Designing a nanobody against an AtzH-like protein

The target is an AtzH-like domain-containing protein from Actinoplanes, or possibly one domain of it. The site is a largely helical surface, with a nonpolar patch bordered by charged residues.

Target sequence: MDADVIAEVGTAFEAYEKALIRNDVDAIIGFFAGDAVRYGLADMQIGLEEQRRWRLAQPPLPPGRRLKDTIIQAYGPDVAVVNTLFGYPGSEVLGRQSQTWVRLPEGWRIVAAHVSEPRGQPT

Starting nanobody: QVKLEESGGGLVQAGGSLRLSCAASGSTSSILFMGWFRQAPGKEREFVADITTSSGSTYYADSVKGRFTIYRDNYKNTVYLQMNSLKPEDTAVYYCNAYDPKPAYEYWGQGTQVTVSS

Predicted structure:
């Protein structure tokens, strides 16, 4: 049922966020499908090798990351979408994170990820 | 399925030490995180420490950093929590916890009581 999918993906998403905050690159990569596409704020990766290389080159996220208004939607037994806002102390700007999760034989995996921030008014 | 069994709790005076053990049995090969949470009476369960099995990296709650050490025996599938310089506020039921990404499931032990007297 959708509730079971939402609970499983919620558990996986929390585990992913824990790995992300810790900058645990091996663990982070394990949450993605082999062919996953990720668009970051200023970066993009196609596949795990590109993502691993990029994450190894990045500093850890700033401390104090918090999530707000996380929404998990199930679409059948094998697909879910996670959308959340995130923020850091000292900034009023909330980032946006969207992920598509798919149940694969090896477990739930992110197949598509997007991170964005609102921009100021165009000039 | 994974089964977690804690041991090593007890009564100790402030400033003392205890070592908790958590033995994992069953289908343990895909466990990603293994560690400890605690719950004091009337409080929510809180994170204490864990270890990432793939990398060996360890992580601690701020309240226990420098006093507690987590480590793992891969051959026995056992995680240990060495607790030094214990304080009365460390009094709680300590629960072993494991996360398995296949199929995205958390396992919990039954808990072991730690009581630190002043």

Numbering runs sequentially along each chain, not by an antibody scheme. The target's patch includes T11, A12, A15, A27 and F31, and its charged border includes E8, K18, R22, D24, E106 and R109. All structures here are predicted, and every outcome is computed from the modelled interface rather than measured. Each trial alters the best nanobody so far, called the parent.

1. Q: Binder Y59, in CDR2, rests against target R22. What does Y59L do?
A: It ranks lower than the parent, and the variant cannot be placed reliably. Leucine may cover the arginine less well than the whole tyrosine side chain does.

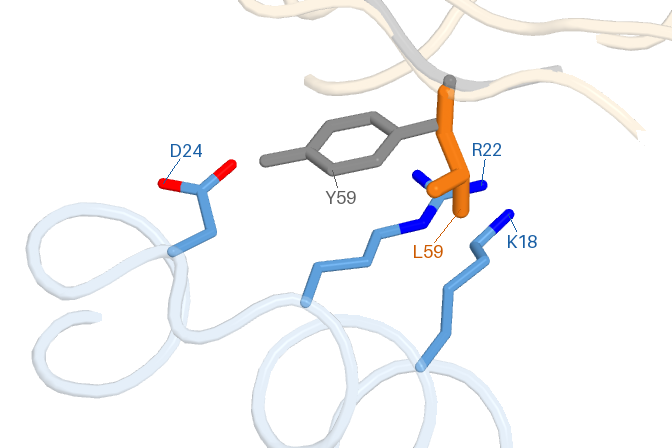
Y59L overlaid on the parent's pose, with the old side chain gray, the new one orange, and target K18, R22 and D24 blue. The close-ups each come from a single predicted structure, whose polar contacts are dashed; some don't hold up in repeat predictions, and the text doesn't count them.

2. Q: Binder P103, in CDR3, only grazes target E8 and W108. How does P103R fare?
A: It outperforms the parent in silico and is carried forward. R103 finds no consistent partner, so contacts do not explain the gain. Its positive charge may suit the acidic surroundings.

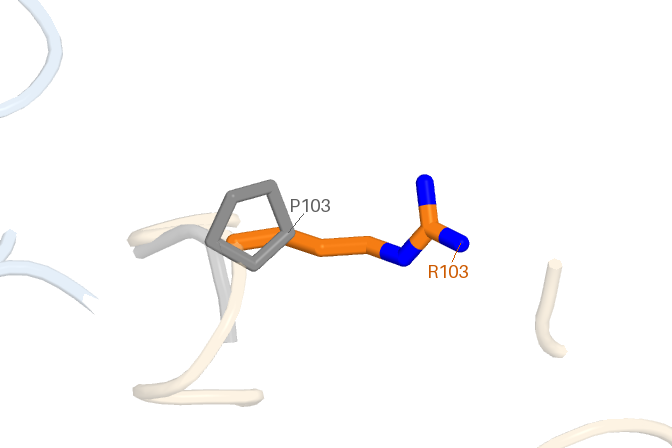
P103R, with no target residue near enough to draw.

3. Q: Binder S54, in CDR2, has no regular contact with the target. What follows from S54D?
A: The substitution is expected to hurt greatly, and the pose becomes uncertain. Aspartate may be too large here, or be repelled by nearby target D26.

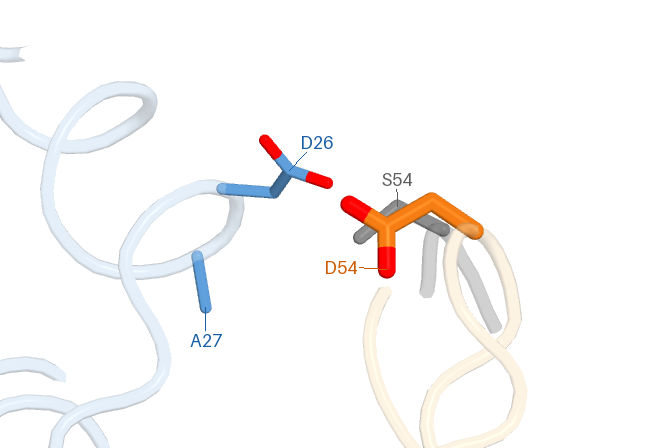
S54D on the parent's pose, beside target D26 and A27.

4. Q: Binder Y99, in CDR3, covers target T11, A15 and F31. What happens when Y99F removes its hydroxyl?
A: The variant ranks far lower, with no dependable pose. Phenylalanine retains the ring, so the parent's packing contacts do not explain the drop.

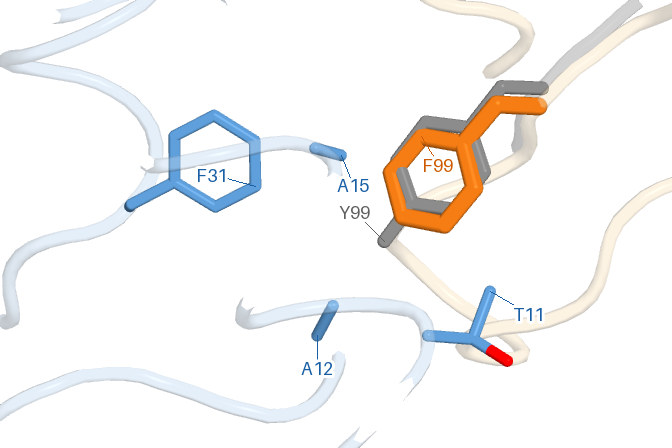
Y99F with target T11, A12, A15 and F31.

5. Q: Binder T52, in CDR2, sits against target D24 and hydrogen-bonds to it. What does T52G do?
A: It underperforms badly in silico, and its placement is unclear. Glycine has no hydroxyl to offer the carboxylate and may also loosen the loop.

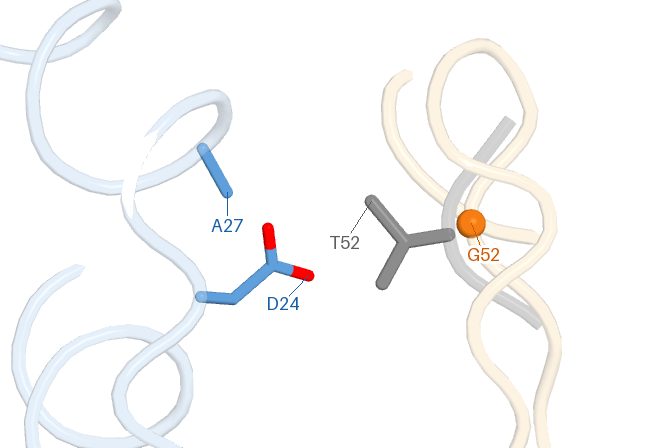
T52G on the parent's pose, near target D24 and A27.

6. Q: Binder L32, in CDR1, lies against target A27 and F31. How does L32I compare?
A: It ranks lower and yields no trustworthy pose. Both side chains are hydrophobic, but isoleucine branches nearer the backbone, so shape probably matters.

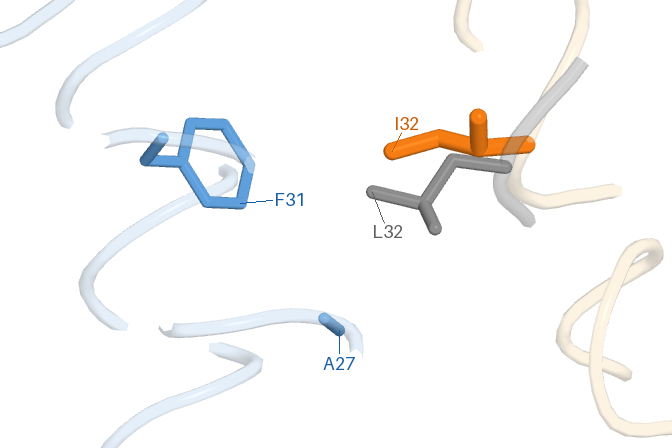
L32I beside target A27 and F31.

7. Q: Binder K102, in CDR3, leans on target E106. What is the effect of K102P?
A: This substitution is expected to hurt severely, and the complex is poorly defined. Proline removes a long, positive side chain beside an acidic residue and may distort the loop.

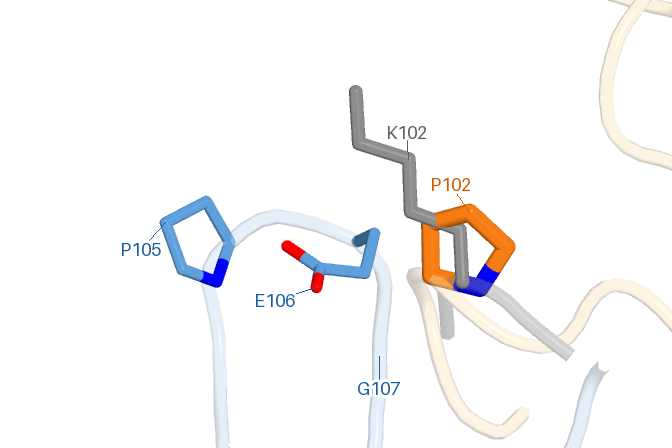
K102P with target P105, E106 and G107.

8. Q: Binder F33, in CDR1, presses against target A15 and K18. How does F33D fare?
A: It ranks far below the parent, with no clear pose. Aspartate could in principle pair with lysine, but alanine and the lysine's hydrocarbon stem probably prefer a nonpolar neighbor.

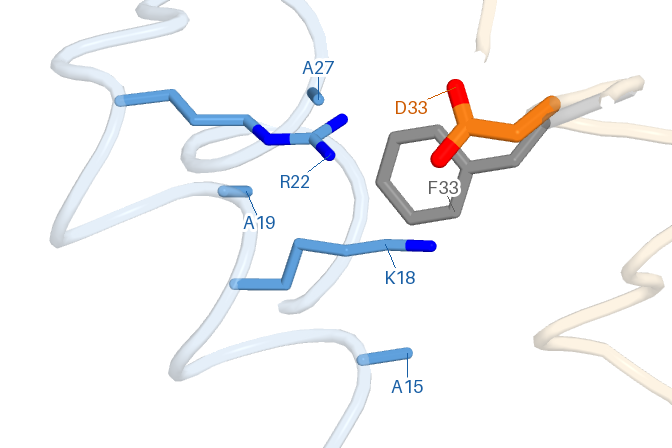
F33D on the parent's pose, among target A15, K18, A19, R22 and A27.

9. Q: Binder L32 contacts target A27 and F31. What does the unbranched side chain of L32M do?
A: The variant underperforms in silico. M32 reaches both residues, but binder F33 loses its contact with target A15. Leucine's shape may help seat the neighboring ring.

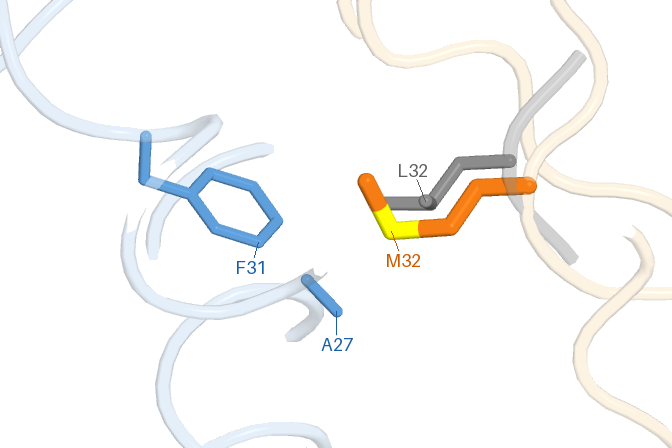
L32M beside target A27 and F31.

10. Q: Binder Y59 lies on target R22. What if Y59F keeps the ring without the hydroxyl?
A: The design ranks lower, and its pose is uncertain. Since leucine also falls short, tyrosine's polar tip may matter beside the target's charged residues.

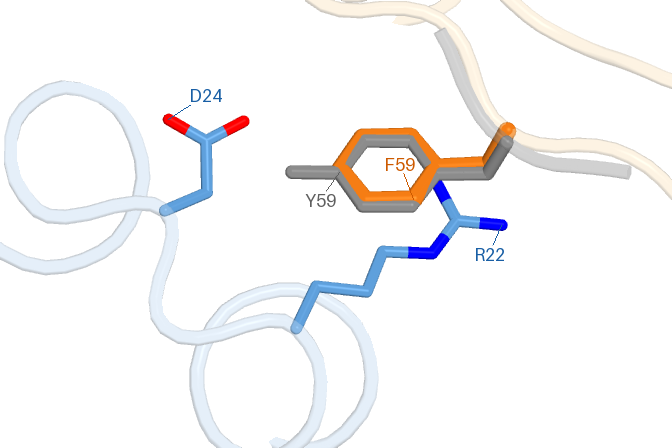
Y59F near target R22 and D24.

11. Q: Binder S55, in CDR2, just brushes target D24 and D26. What does S55A do?
A: It is expected to hurt considerably, and no reliable pose emerges. Such light contacts hardly explain this, though the hydroxyl may suit the acidic edge or support the turn.

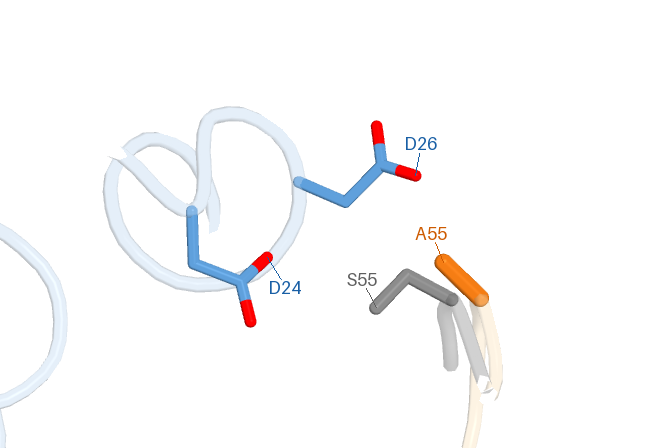
S55A on the parent's pose, near target D24 and D26.

12. Q: Binder S54 lacks a consistent target partner. How does the nonpolar substitution S54L fare?
A: It ranks far lower and cannot be placed with confidence. Leucine is uncharged, so added size or loss of the serine hydroxyl may be what it shares with aspartate.

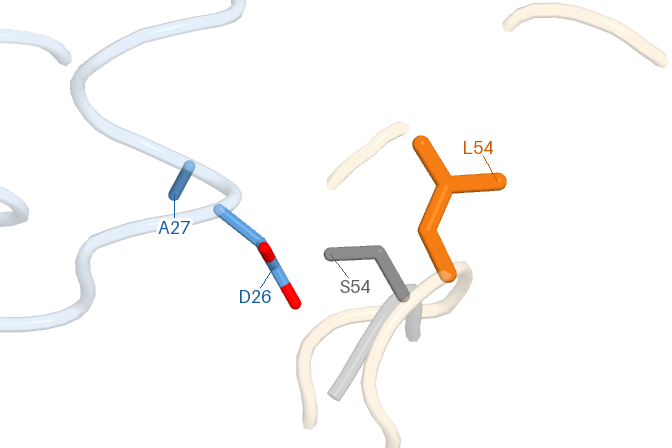
S54L beside target D26 and A27.

13. Q: What about S54Y, which gives that same unengaged binder position a ring bearing a hydroxyl?
A: It underperforms heavily in silico, again with an unsettled pose. Acidic, aliphatic and aromatic replacements all do poorly, suggesting that this turn needs a small residue.

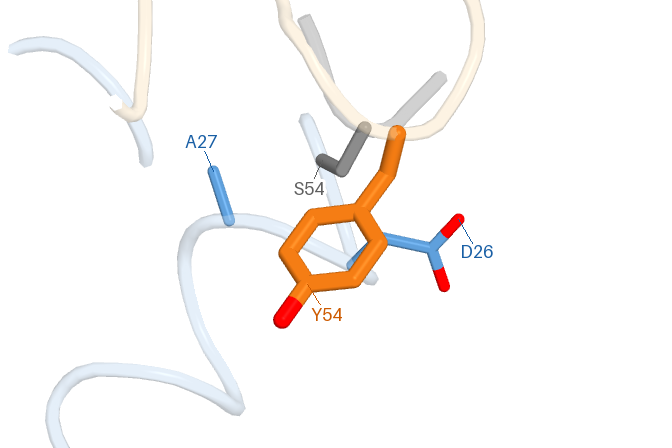
S54Y on the parent's pose, beside target D26 and A27.

14. Q: Binder P101, in CDR3, skims target E106, G107, W108 and R109. What does P101R do?
A: It ranks far higher and becomes the parent. R101 hydrogen-bonds to the backbone of target G30 and lies against G30, F31 and R109. These contacts apparently outweigh the repulsion from having R109's positive charge close by.

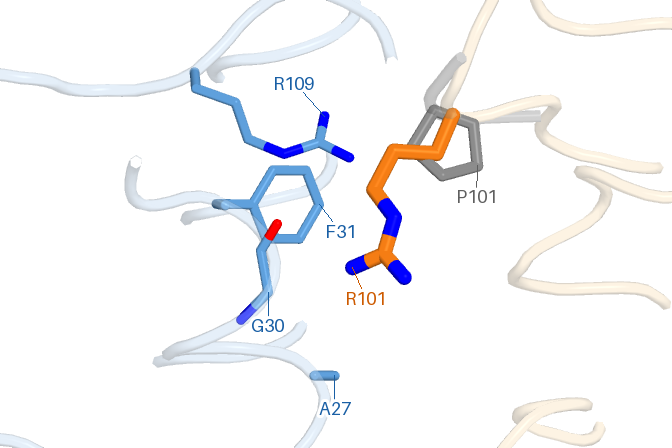
P101R with target A27, G30, F31 and R109.

15. Q: Binder Y99 now covers target T11, A12, A15 and F31, while binder R103 grazes target E8. How does Y99G/R103K fare?
A: The pair is expected to hurt greatly and leaves the pose in doubt. Losing the ring is the likelier cause, since lysine preserves the charge, but neither substitution is tested alone.

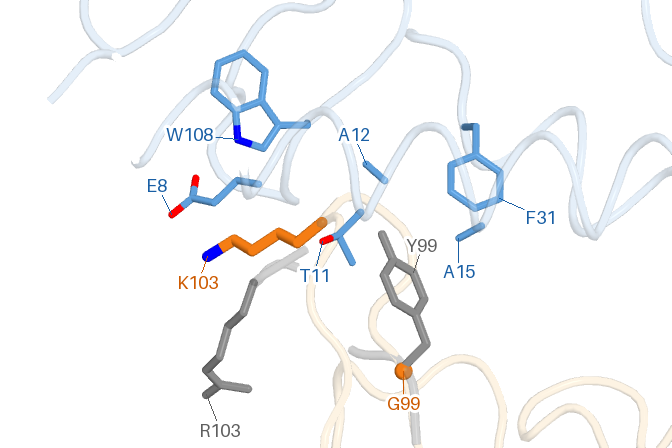
Y99G/R103K on the parent's pose, with target E8, T11, A12, A15, F31 and W108.

16. Q: Binder R101 engages target G30, F31 and R109, and binder A104, also in CDR3, touches target E8. What follows from R101T/A104Y?
A: The variant ranks far lower, without a credible pose. Threonine may be too short to reach G30, or tyrosine may crowd E8; the two effects cannot be separated.

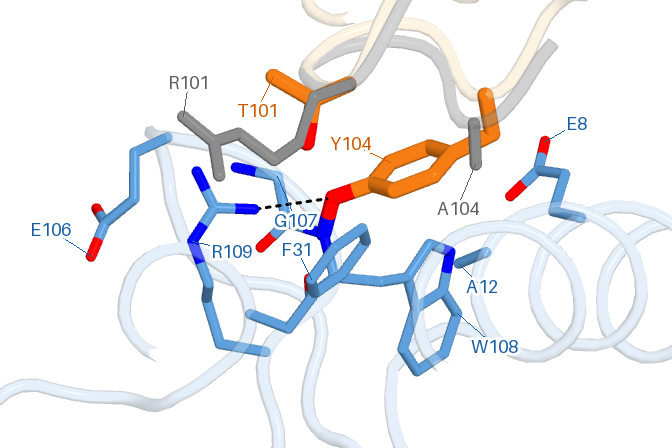
R101T/A104Y with target E8, A12, F31 and E106 through R109.

17. Q: Binder R101 rests on target G30, F31 and R109 and hydrogen-bonds to the G30 backbone. How does R101F compare?
A: It underperforms in silico. F101 meets the same residues and removes the charge repulsion, but loses the hydrogen bond, which probably supplies part of arginine's advantage.

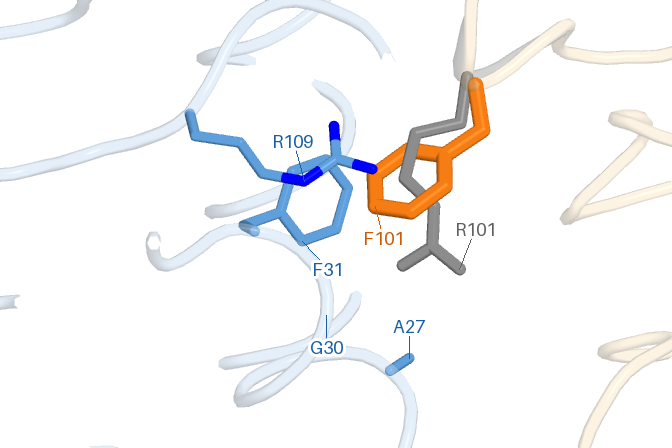
R101F with target A27, G30, F31 and R109.

18. Q: Binder Y99 spans target T11, A12, A15 and F31, while binder Y105, in CDR3, brushes target T11. What does Y99F/Y105K do?
A: The pair ranks higher and is kept. F99 covers the same patch and K105 only skims T11, so contacts do not explain the gain. Y99F alone ranks far lower in trial 4, but that parent lacks R101, so the difference could come from K105, the changed background, or both.

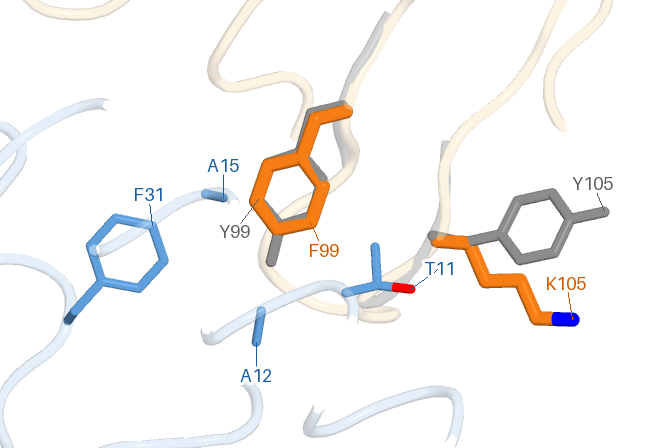
Y99F/Y105K with target T11, A12, A15 and F31.

The best design carries Y99F/P101R/P103R/Y105K. It ranks far higher than the starting nanobody, and its interface is predicted with confidence.

Final sequence: QVKLEESGGGLVQAGGSLRLSCAASGSTSSILFMGWFRQAPGKEREFVADITTSSGSTYYADSVKGRFTIYRDNYKNTVYLQMNSLKPEDTAVYYCNAFDRKRAKEYWGQGTQVTVSS

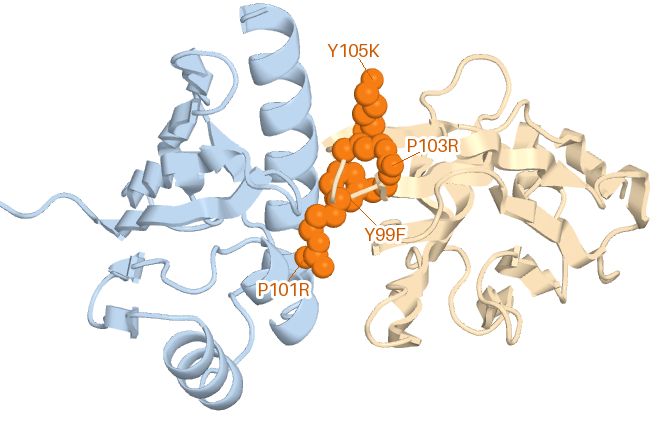
The final complex, with the target pale blue, the binder pale orange, and side chains that differ from the start as orange spheres.

Against this target, the predictions favor a nonpolar center with polar contacts around it. The center uses a binder aromatic ring at position 99 over target T11, A12, A15 and F31, with the choice of tyrosine or phenylalanine depending on context. Binder L32 adds cover on target F31, and binder F33 on target A15 and K18.

At the edge, the predictions favor arginine at binder position 101, which in the final model hydrogen-bonds to the backbones of target A27 and G30. They also favor keeping binder T52 at target D24, binder Y59 on target R22, and binder K102 beside target E106. Binder D50 forms salt bridges with target K18 and R22, though no trial tests it. Positive side chains at binder positions 103 and 105 fit the best design despite little direct contact.

The changes to avoid in the binder are enlarging S54, stripping the hydroxyl from T52, S55 or Y59, reshaping L32, putting aspartate at 33 or proline at 102, and probably removing the ring at 99.